Tuning a three-helix minibinder for a Lachnospira eligens protein

The starting design was a 77-residue minibinder that laid all three of its helices against the target, a large polyvalent protein-associated domain-containing protein from Lachnospira eligens, or possibly one domain of it. All structures and binding effects described here were computed, and none was measured.

Target sequence: MLDVKYAGFGGYMEVPCYEDESGKLYFDENNGIGGLNLYTGAYRDEFGDILGEPDKKVTEDVRCAEPFARHTRENDYRMLGRLKQDCEYFLGYGAGNEDALYYKNVAAHCDAMEKLWNSFSEADKPEWLSMEDINEYRHAMTKALEDKEKNNLTACVDGLTAALDASNKVLEASQNTETEVTKSRPNVTDSVTCEMQETEEEYKEEAIPRL

Starting binder: MLPYFEYNLYRMIRKMNPVLPKLTPSQRAEYYEAYDPLMQLLDNASDSDSEEEERRFYRVARYFYRVYRRLYRIARQ

In silico complex, binder last:
Amino acid sequence: MLDVKYAGFGGYMEVPCYEDESGKLYFDENNGIGGLNLYTGAYRDEFGDILGEPDKKVTEDVRCAEPFARHTRENDYRMLGRLKQDCEYFLGYGAGNEDALYYKNVAAHCDAMEKLWNSFSEADKPEWLSMEDINEYRHAMTKALEDKEKNNLTACVDGLTAALDASNKVLEASQNTETEVTKSRPNVTDSVTCEMQETEEEYKEEAIPRL
Amino acid sequence: MLPYFEYNLYRMIRKMNPVLPKLTPSQRAEYYEAYDPLMQLLDNASDSDSEEEERRFYRVARYFYRVYRRLYRIARQ
């Protein structure tokens, strides 16, 4: 008879782990579903984390008074964790890209996260996410989206300014050379939008002097 | 089998979140390069997955786990 108690998650796939009276650790390879199926090979590192991979199956009878039990709302905790992680991604490596969010929209994503969080009783609310956290995500993500839109507008304006400057230099060069007597319309930039930048690349103006 | 391991994967992701700022930008990029393909597989998973898709999932998930474990240990120091 091997007496064990639940010791937390660990190992290569973060399965439930158990500790016997001598402090030896085991993986539950049933992953908290059905009965215990313990394997040796688990150990604690210097930080207290449970590491290792399953080695030998325990063949003696196992007794545990309070085994790990999966919460009935584990799927909801998983989704809440995903929504939180998407916020972290958006604010960091995702660089404000709404396509990285599960709900593809900052307001919708934060609204869904808040709604799911509120659906838990106070006793069941996760310790790793508060309403204050959700409010901070909402504010930071909304600002990041606004800043990204402002920067895109600035880049568009800068590109237009550069195109206007280039056009003016071409006009000045034409005036200095004064080589052609042509009845051509003057080159005039059409609009001040980012579309003009793309249109200008497609419409290569050939100033073809008639020689 | 995918749903059971999916629960474990999100626990790992949640453990990483508070320590991500302690990583270098290159290390965070490495984490997300492993993270992104795994999330796409989870979003597109179906009941009719073939043996080939199941093998691909385990390969991607095991790679993510190895990256996660190394980076988490670095960030905790």

The binder's first helix ran between the target's loop around Met13 and Glu14 and the target helix carrying Arg78, Arg82 and Gln85. Its second helix met the target's Arg82, Tyr89 and Tyr93, while its third lay by the target's Tyr12 and an acidic stretch from Asp45 to Glu53. A script chose substitutions in the binder, and each round was built on and compared with the current lead, initially the starting design.

The first round tried Tyr32Gln in the second helix, where the tyrosine rested against the target's Tyr89 and Tyr93. The modelled interaction got much weaker, and the change was dropped. No reliable binding arrangement emerged, which suggests that glutamine could not replace a broad ring against this aromatic patch.

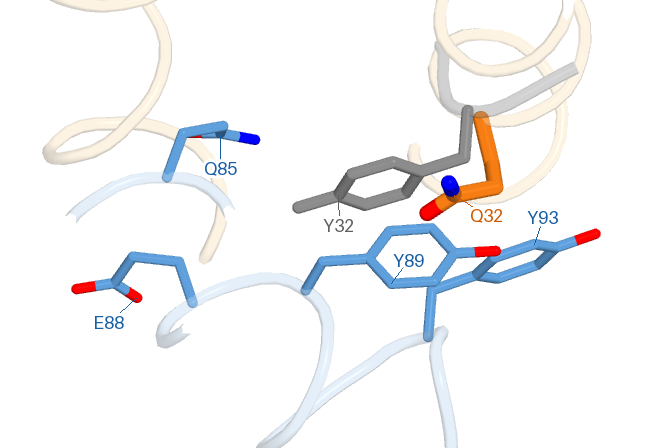
Tyr32Gln laid onto the earlier design's pose near the target's Tyr89 and Tyr93, with the old side chain gray, the new one orange and target residues blue. Only one of the repeated predictions is pictured each time, with dashes for its possible hydrogen bonds; a bond that most other predictions lack is treated as absent in the text.

Round two made Tyr72Arg in the third helix, replacing a ring that only grazed the target's Asp49. The variant was expected to be a stronger binder and became the current lead. Arg72 formed a salt bridge with Asp49, although the binder's Arg73 lost its bridge to the target's Asp45. A positive charge probably suited this acidic stretch better than a loosely engaged ring.

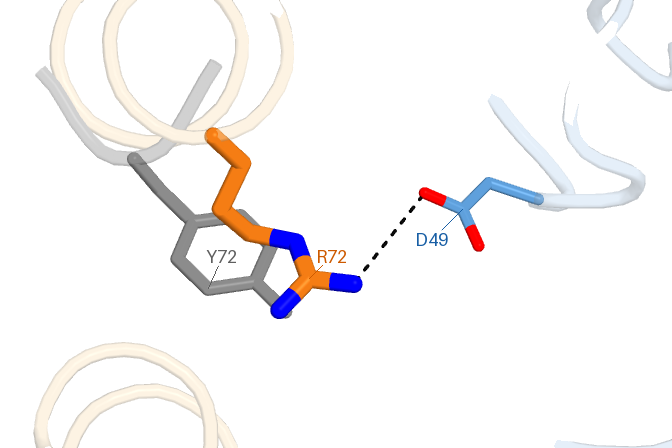
Tyr72Arg beside the target's Asp49.

Next came Arg11Asp+Glu33Lys. Arg11, in the first helix, touched the target's Phe9, hydrogen-bonded to its Glu14 backbone and paired with its Glu74; Glu33 had no steady partner. The modelled interaction weakened, and neither substitution was kept. The binder shifted, with Asp11 bridging to the target's Arg78 but sitting close to the like-charged Glu74, and Lys33 just brushing Tyr93. Reversing the charge at position 11 was a plausible cause, though it was not tested alone.

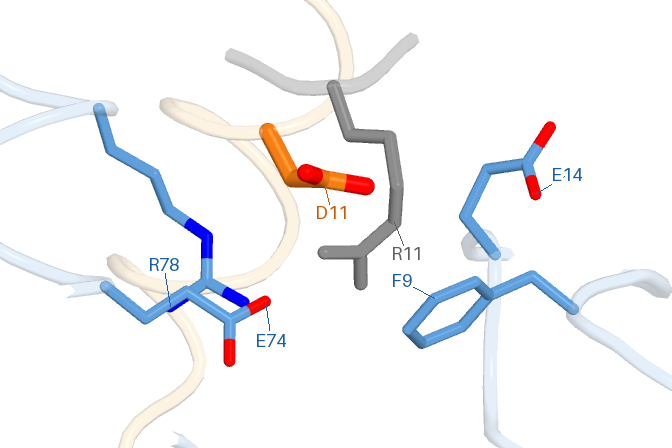
Arg11Asp among the target's Phe9, Glu14, Glu74 and Arg78.

Arg62Tyr, in round four, changed a third-helix residue that lay against the target's Tyr12 and formed a salt bridge with its Glu53. Predicted binding was about the same, so the lead stayed. The tyrosine kept contact with Tyr12 and hydrogen-bonded to Glu53, apparently an adequate substitute for the charge pair.

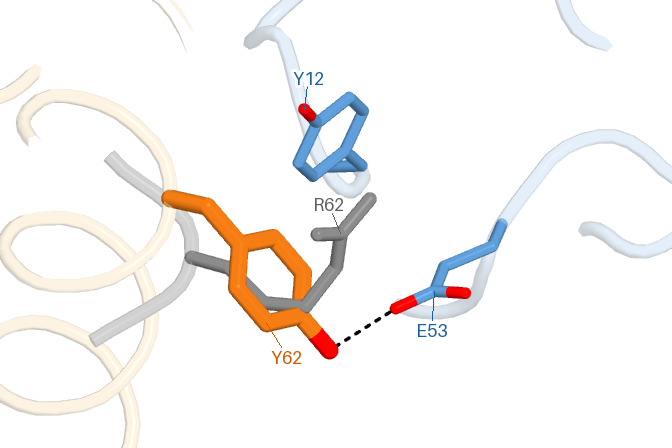
Arg62Tyr with the target's Tyr12 and Glu53.

Round five replaced the same arginine, with its Tyr12 and Glu53 contacts, through Arg62Asn. This variant was expected to be a weaker binder and was set aside. Asparagine still touched Tyr12 but no longer engaged Glu53. Together, the two rounds suggested that position 62 needed a polar side chain long enough to reach both, with charge being optional.

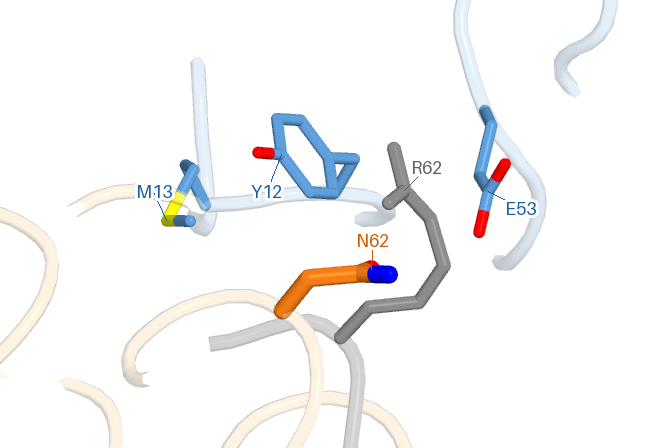
Arg62Asn near the target's Tyr12, Met13 and Glu53.

Round six combined Tyr65Met+Arg76Phe in the third helix. Tyr65 covered the target's Gly11 and Tyr12 and hydrogen-bonded to its Gly52 backbone, while Arg76 engaged Phe47 and bridged to Asp49. The modelled interaction was essentially unchanged, and the pair was not adopted. In a shifted pose, Met65 met the target's Tyr12 and Met13, and Phe76 lay against Phe47. Nonpolar contact may have offset the lost polar bonds.

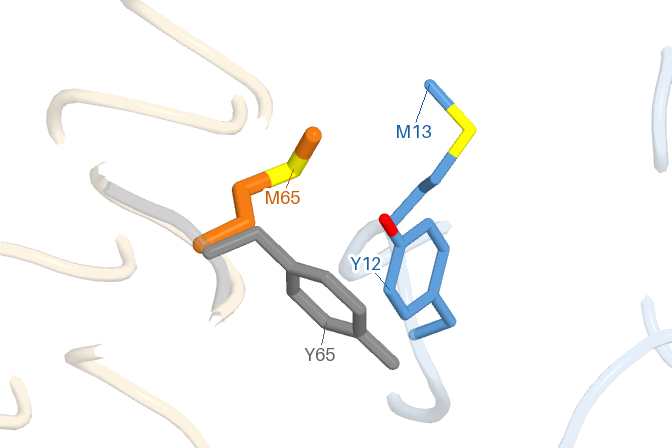
Tyr65Met by the target's Tyr12 and Met13, with the old binder laid onto the new pose.

Met12Leu+Ile13Tyr followed, at neighbouring first-helix positions that touched the target's Glu14 and Gln85, respectively. The modelled interaction got stronger, and both substitutions entered the current lead. Leu12 and Tyr13 kept those same partners, so the contacts did not explain the gain, and neither could be credited alone.

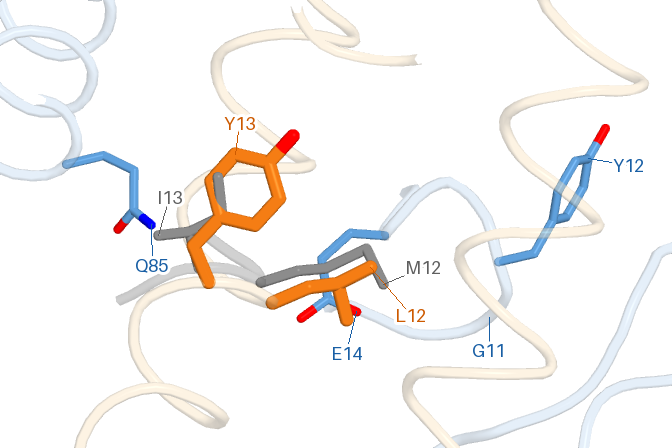
Met12Leu+Ile13Tyr with the target's Gly11, Tyr12, Glu14 and Gln85.

In round eight, Asn17Tyr+Arg76Met replaced an asparagine hydrogen-bonded to the target's Gln85 and the arginine beside its Phe47 and Asp49. The result was expected to be a weaker binder and went no further. Tyr17 hydrogen-bonded instead to the target's Glu88 and Leu211 backbone, while Met76 retained only Phe47. Losing Asn17's bond to Gln85 may have mattered, since position 76 had given up its salt bridge in round six without a net cost.

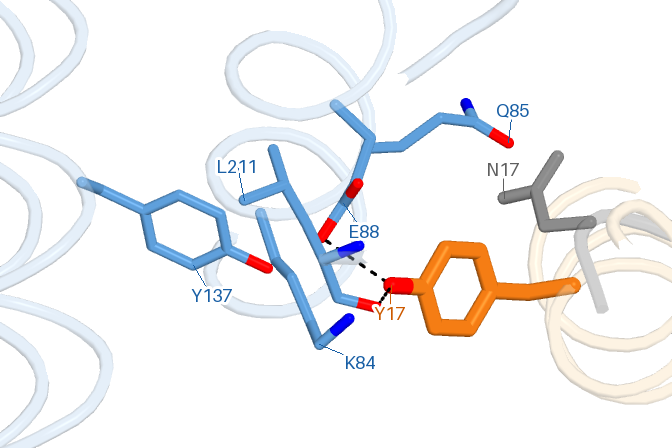
Asn17Tyr near the target's Lys84, Gln85, Glu88 and Leu211.

Round nine tested Met39Asp+Tyr65Phe. Met39, in the second helix, leaned on the target's Arg82, and Tyr65 still met Gly11, Tyr12 and the Gly52 backbone. The modelled interaction became weaker, leaving the lead in place. Asp39 gained a salt bridge to Arg82, while Phe65, lacking the hydroxyl, settled against the target's Tyr12, Met13 and Glu14. The binder moved, and its Tyr35 and Asp36 lost contact with the target's Tyr89, perhaps costing more than the new bridge supplied.

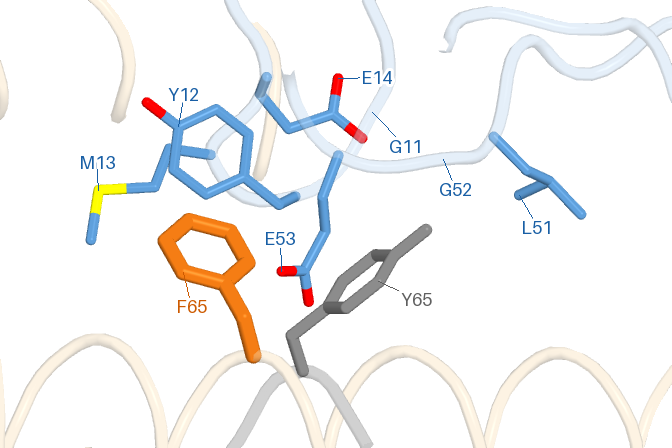
Tyr65Phe among the target's Gly11, Tyr12, Met13, Glu14 and Gly52.

Asn8Tyr+Phe57Trp came in round ten. Asn8, in the first helix, hydrogen-bonded to the target's Asn31 and the backbone of its Met13 and Glu14; Phe57, in the third, touched that same Met13. The modelled interaction got far weaker, and both changes were discarded. Tyr8 touched Met13 without any of those hydrogen bonds, and Trp57 found no steady contact. The small amide probably fitted the loop's backbone in a way a ring could not, although the tryptophan may have shared the blame.

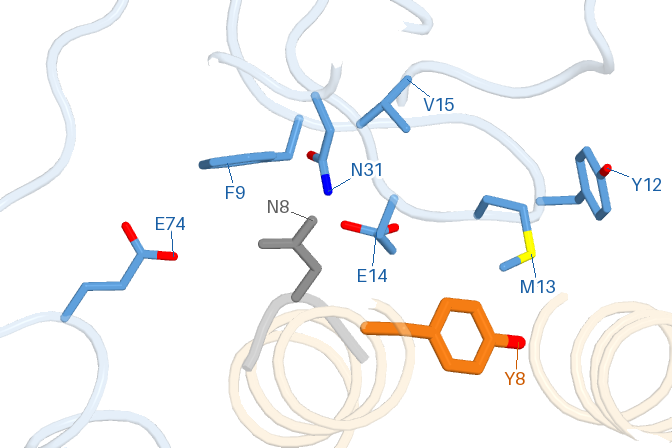
Asn8Tyr beside the target's Met13, Glu14 and Asn31.

Round eleven introduced Tyr4Phe+Lys15Ser in the first helix, where Tyr4 rested on the target's Ile33 and Lys15 paired with its Glu14. Expected to be a weaker binder, this variant was not retained. Phe4 kept Ile33 and added a backbone hydrogen bond to Asn31, but Ser15 had no lasting partner. As the pose shifted, the binder's Asn8 and Leu12 also stopped nestling against Glu14, hinting that the lysine had helped hold the helix there.

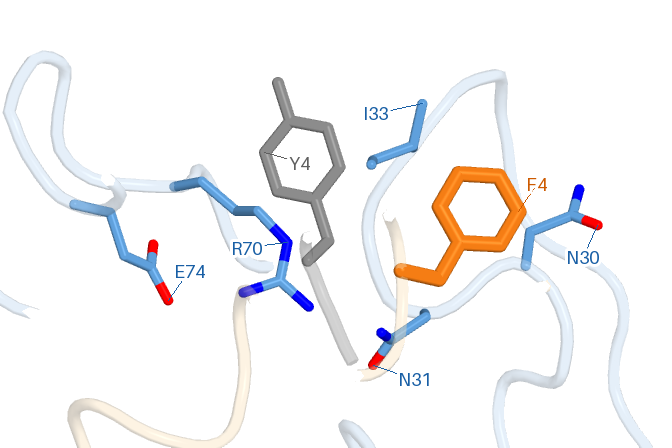
Tyr4Phe near the target's Asn30, Asn31 and Ile33.

Asp43Leu+Arg73Tyr then replaced two salt-bridging residues: Asp43 in the second helix, paired with the target's Arg82, and Arg73 in the third, now paired with its Glu46. The modelled interaction weakened, so the lead kept both originals. Leu43 still touched Arg82, and Tyr73 met the target's Phe47. Those contacts apparently did not make up for the charge pairs, though the separate costs were unknown.

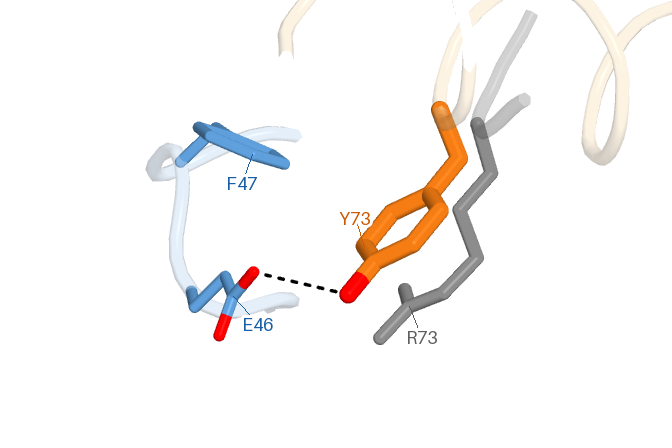
Arg73Tyr beside the target's Glu46 and Phe47.

Round thirteen made Glu6Gln+Tyr10Leu in the first helix. In the current lead, Glu6 bridged to the target's Arg82 and Tyr10 lay against its Gly81. The variant was expected to be a stronger binder, and the pair was carried forward. Gln6 had no steady contact, but Leu10 settled among the target's Arg78, Gly81, Arg82 and Gln85, and the binder's Arg11 gained a salt bridge and a backbone hydrogen bond with Glu14. The compact leucine may have seated the helix better, though a contribution from Gln6 could not be excluded.

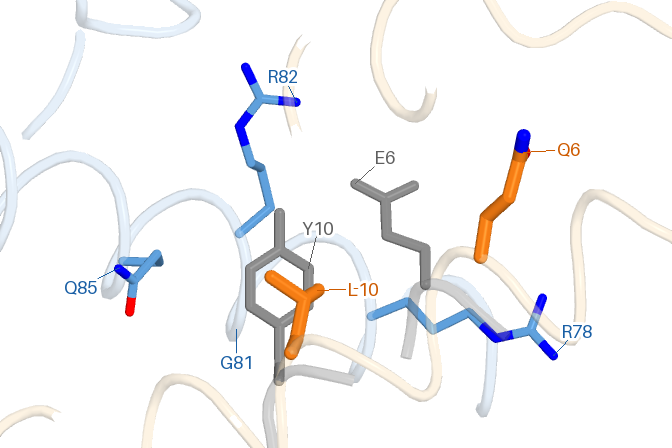
Glu6Gln+Tyr10Leu with the target's Arg78, Gly81, Arg82 and Gln85.

Arg66His, in round fourteen, altered a third-helix arginine that formed a salt bridge with the target's Glu53. The modelled interaction held about level, and the arginine stayed. Histidine hydrogen-bonded to Glu53, suggesting that a neutral polar contact could serve here, as at position 62.

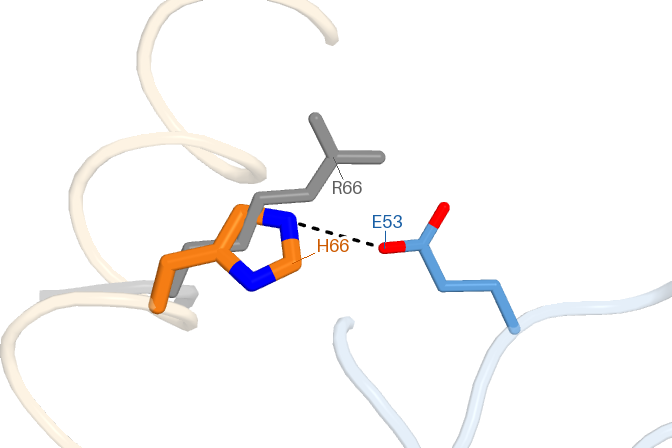
Arg66His beside the target's Glu53.

Round fifteen paired Tyr32Gly+Arg76Ile, removing the ring against the target's Tyr89 and Tyr93 and the arginine at its Phe47 and Asp49. This was expected to be a much weaker binder and was rejected. The model could not place it convincingly. Given the first round, losing Tyr32 was the likelier cause, and glycine may also have loosened the helix.

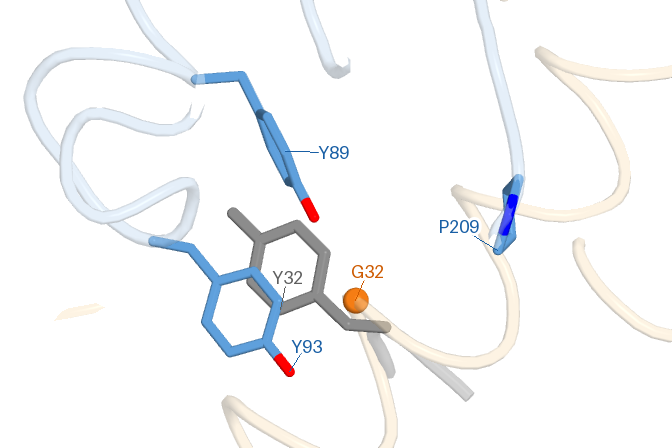
Tyr32Gly near the target's Tyr89, Tyr93 and Pro209.

In round sixteen, Glu33Arg+Tyr65Lys changed a glutamate now touching the target's Pro209 and the tyrosine spanning its Gly11, Tyr12, Gly52 and Glu53. The modelled interaction weakened sharply, and the lead stood. With no trustworthy pose, the cause was uncertain. Lysine may have suited a site that had accommodated methionine poorly because of its charge, but both variants with a positive residue at position 33 had also lost ground.

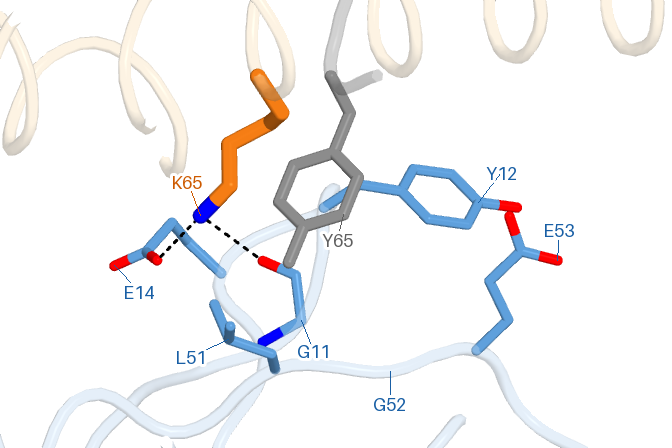
Tyr65Lys among the target's Gly11, Tyr12, Gly52 and Glu53.

Leu9Arg+Arg76Ala came next. Leu9, in the first helix, only skimmed the target's Tyr12 and Met13, while Arg76 still held Phe47 and Asp49. The modelled interaction got weaker, and the pair was left behind. Arg9 sat against the target's like-charged Arg82, and Ala76 scarcely reached Phe47. The pose shifted and the binder's Asn8 lost its hydrogen bonds to Met13 and Asn31, so repulsion and lost contact could both have contributed.

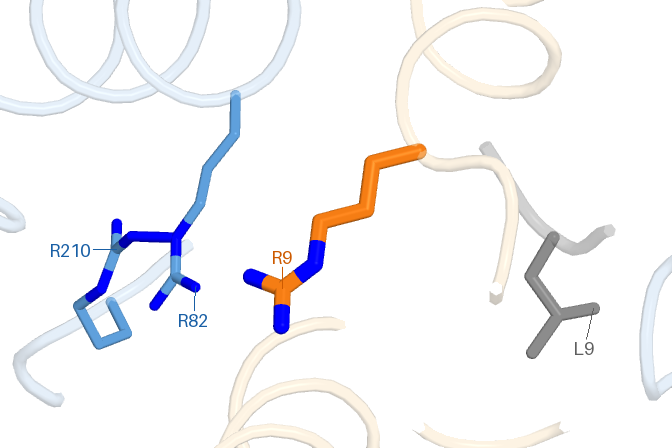
Leu9Arg near the target's Arg82 and Arg210, with the old binder laid onto the new pose.

Round eighteen tried Phe5Trp+Arg69Phe. Phe5, in the first helix, fitted against the target's Met13 and Asn31, and Arg69, in the third, against its Leu51. The variant was expected to be a far weaker binder and was not kept. No dependable complex was predicted, leaving the cause open: tryptophan may have crowded the loop, or phenylalanine may have been a poor match for the acidic surroundings of Leu51.

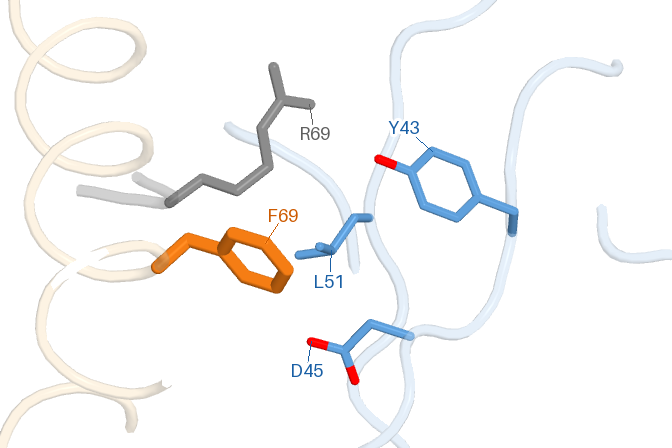
Arg69Phe near the target's Tyr43, Asp45 and Leu51.

The best design overall came from round thirteen and carried Glu6Gln+Tyr10Leu+Met12Leu+Ile13Tyr+Tyr72Arg. It had a confidently modelled interface and was expected to be a much stronger binder than the start.

Final binder: MLPYFQYNLLRLYRKMNPVLPKLTPSQRAEYYEAYDPLMQLLDNASDSDSEEEERRFYRVARYFYRVYRRLRRIARQ

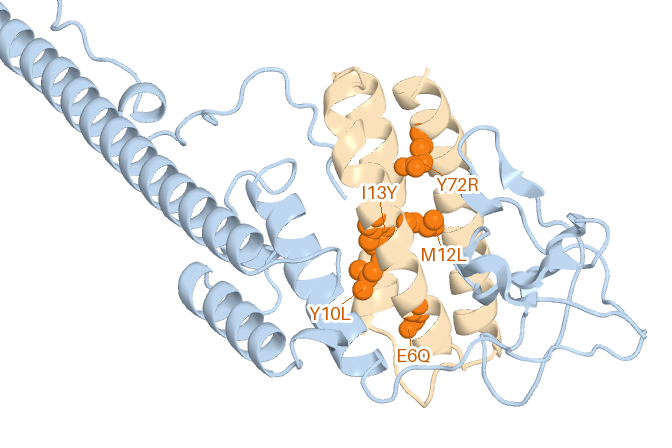
The final complex, with the target pale blue, the binder pale orange and side chains that differ from the start as orange spheres.

The predictions favored an aromatic ring at binder position 32, against the target's Tyr89 and Tyr93. In the first helix, they favored a small hydrogen-bonding amide at position 8 for the target's Met13 backbone and Asn31, and positive residues at 11 and 15 around its Glu14. Leucine at 10, tyrosine at 13 and asparagine at 17 lined the target helix around Gln85, and Asp43 paired with Arg82. Most of these preferences came from paired substitutions and remained tentative.

In the third helix, the predictions favored arginine at 72 for the target's Asp49, supported by arginines at 73 and 76 along the same acidic stretch. Positions 62 and 66 suited polar side chains able to reach the target's Glu53, charged or not, and no variant improved on Tyr65 against its Tyr12. They argued against removing Tyr32 or shortening position 62 and, less certainly, against putting bulkier rings by the target's Met13, placing like charges beside its Glu74 or Arg82, or giving up both the Asp43 and Arg73 salt bridges.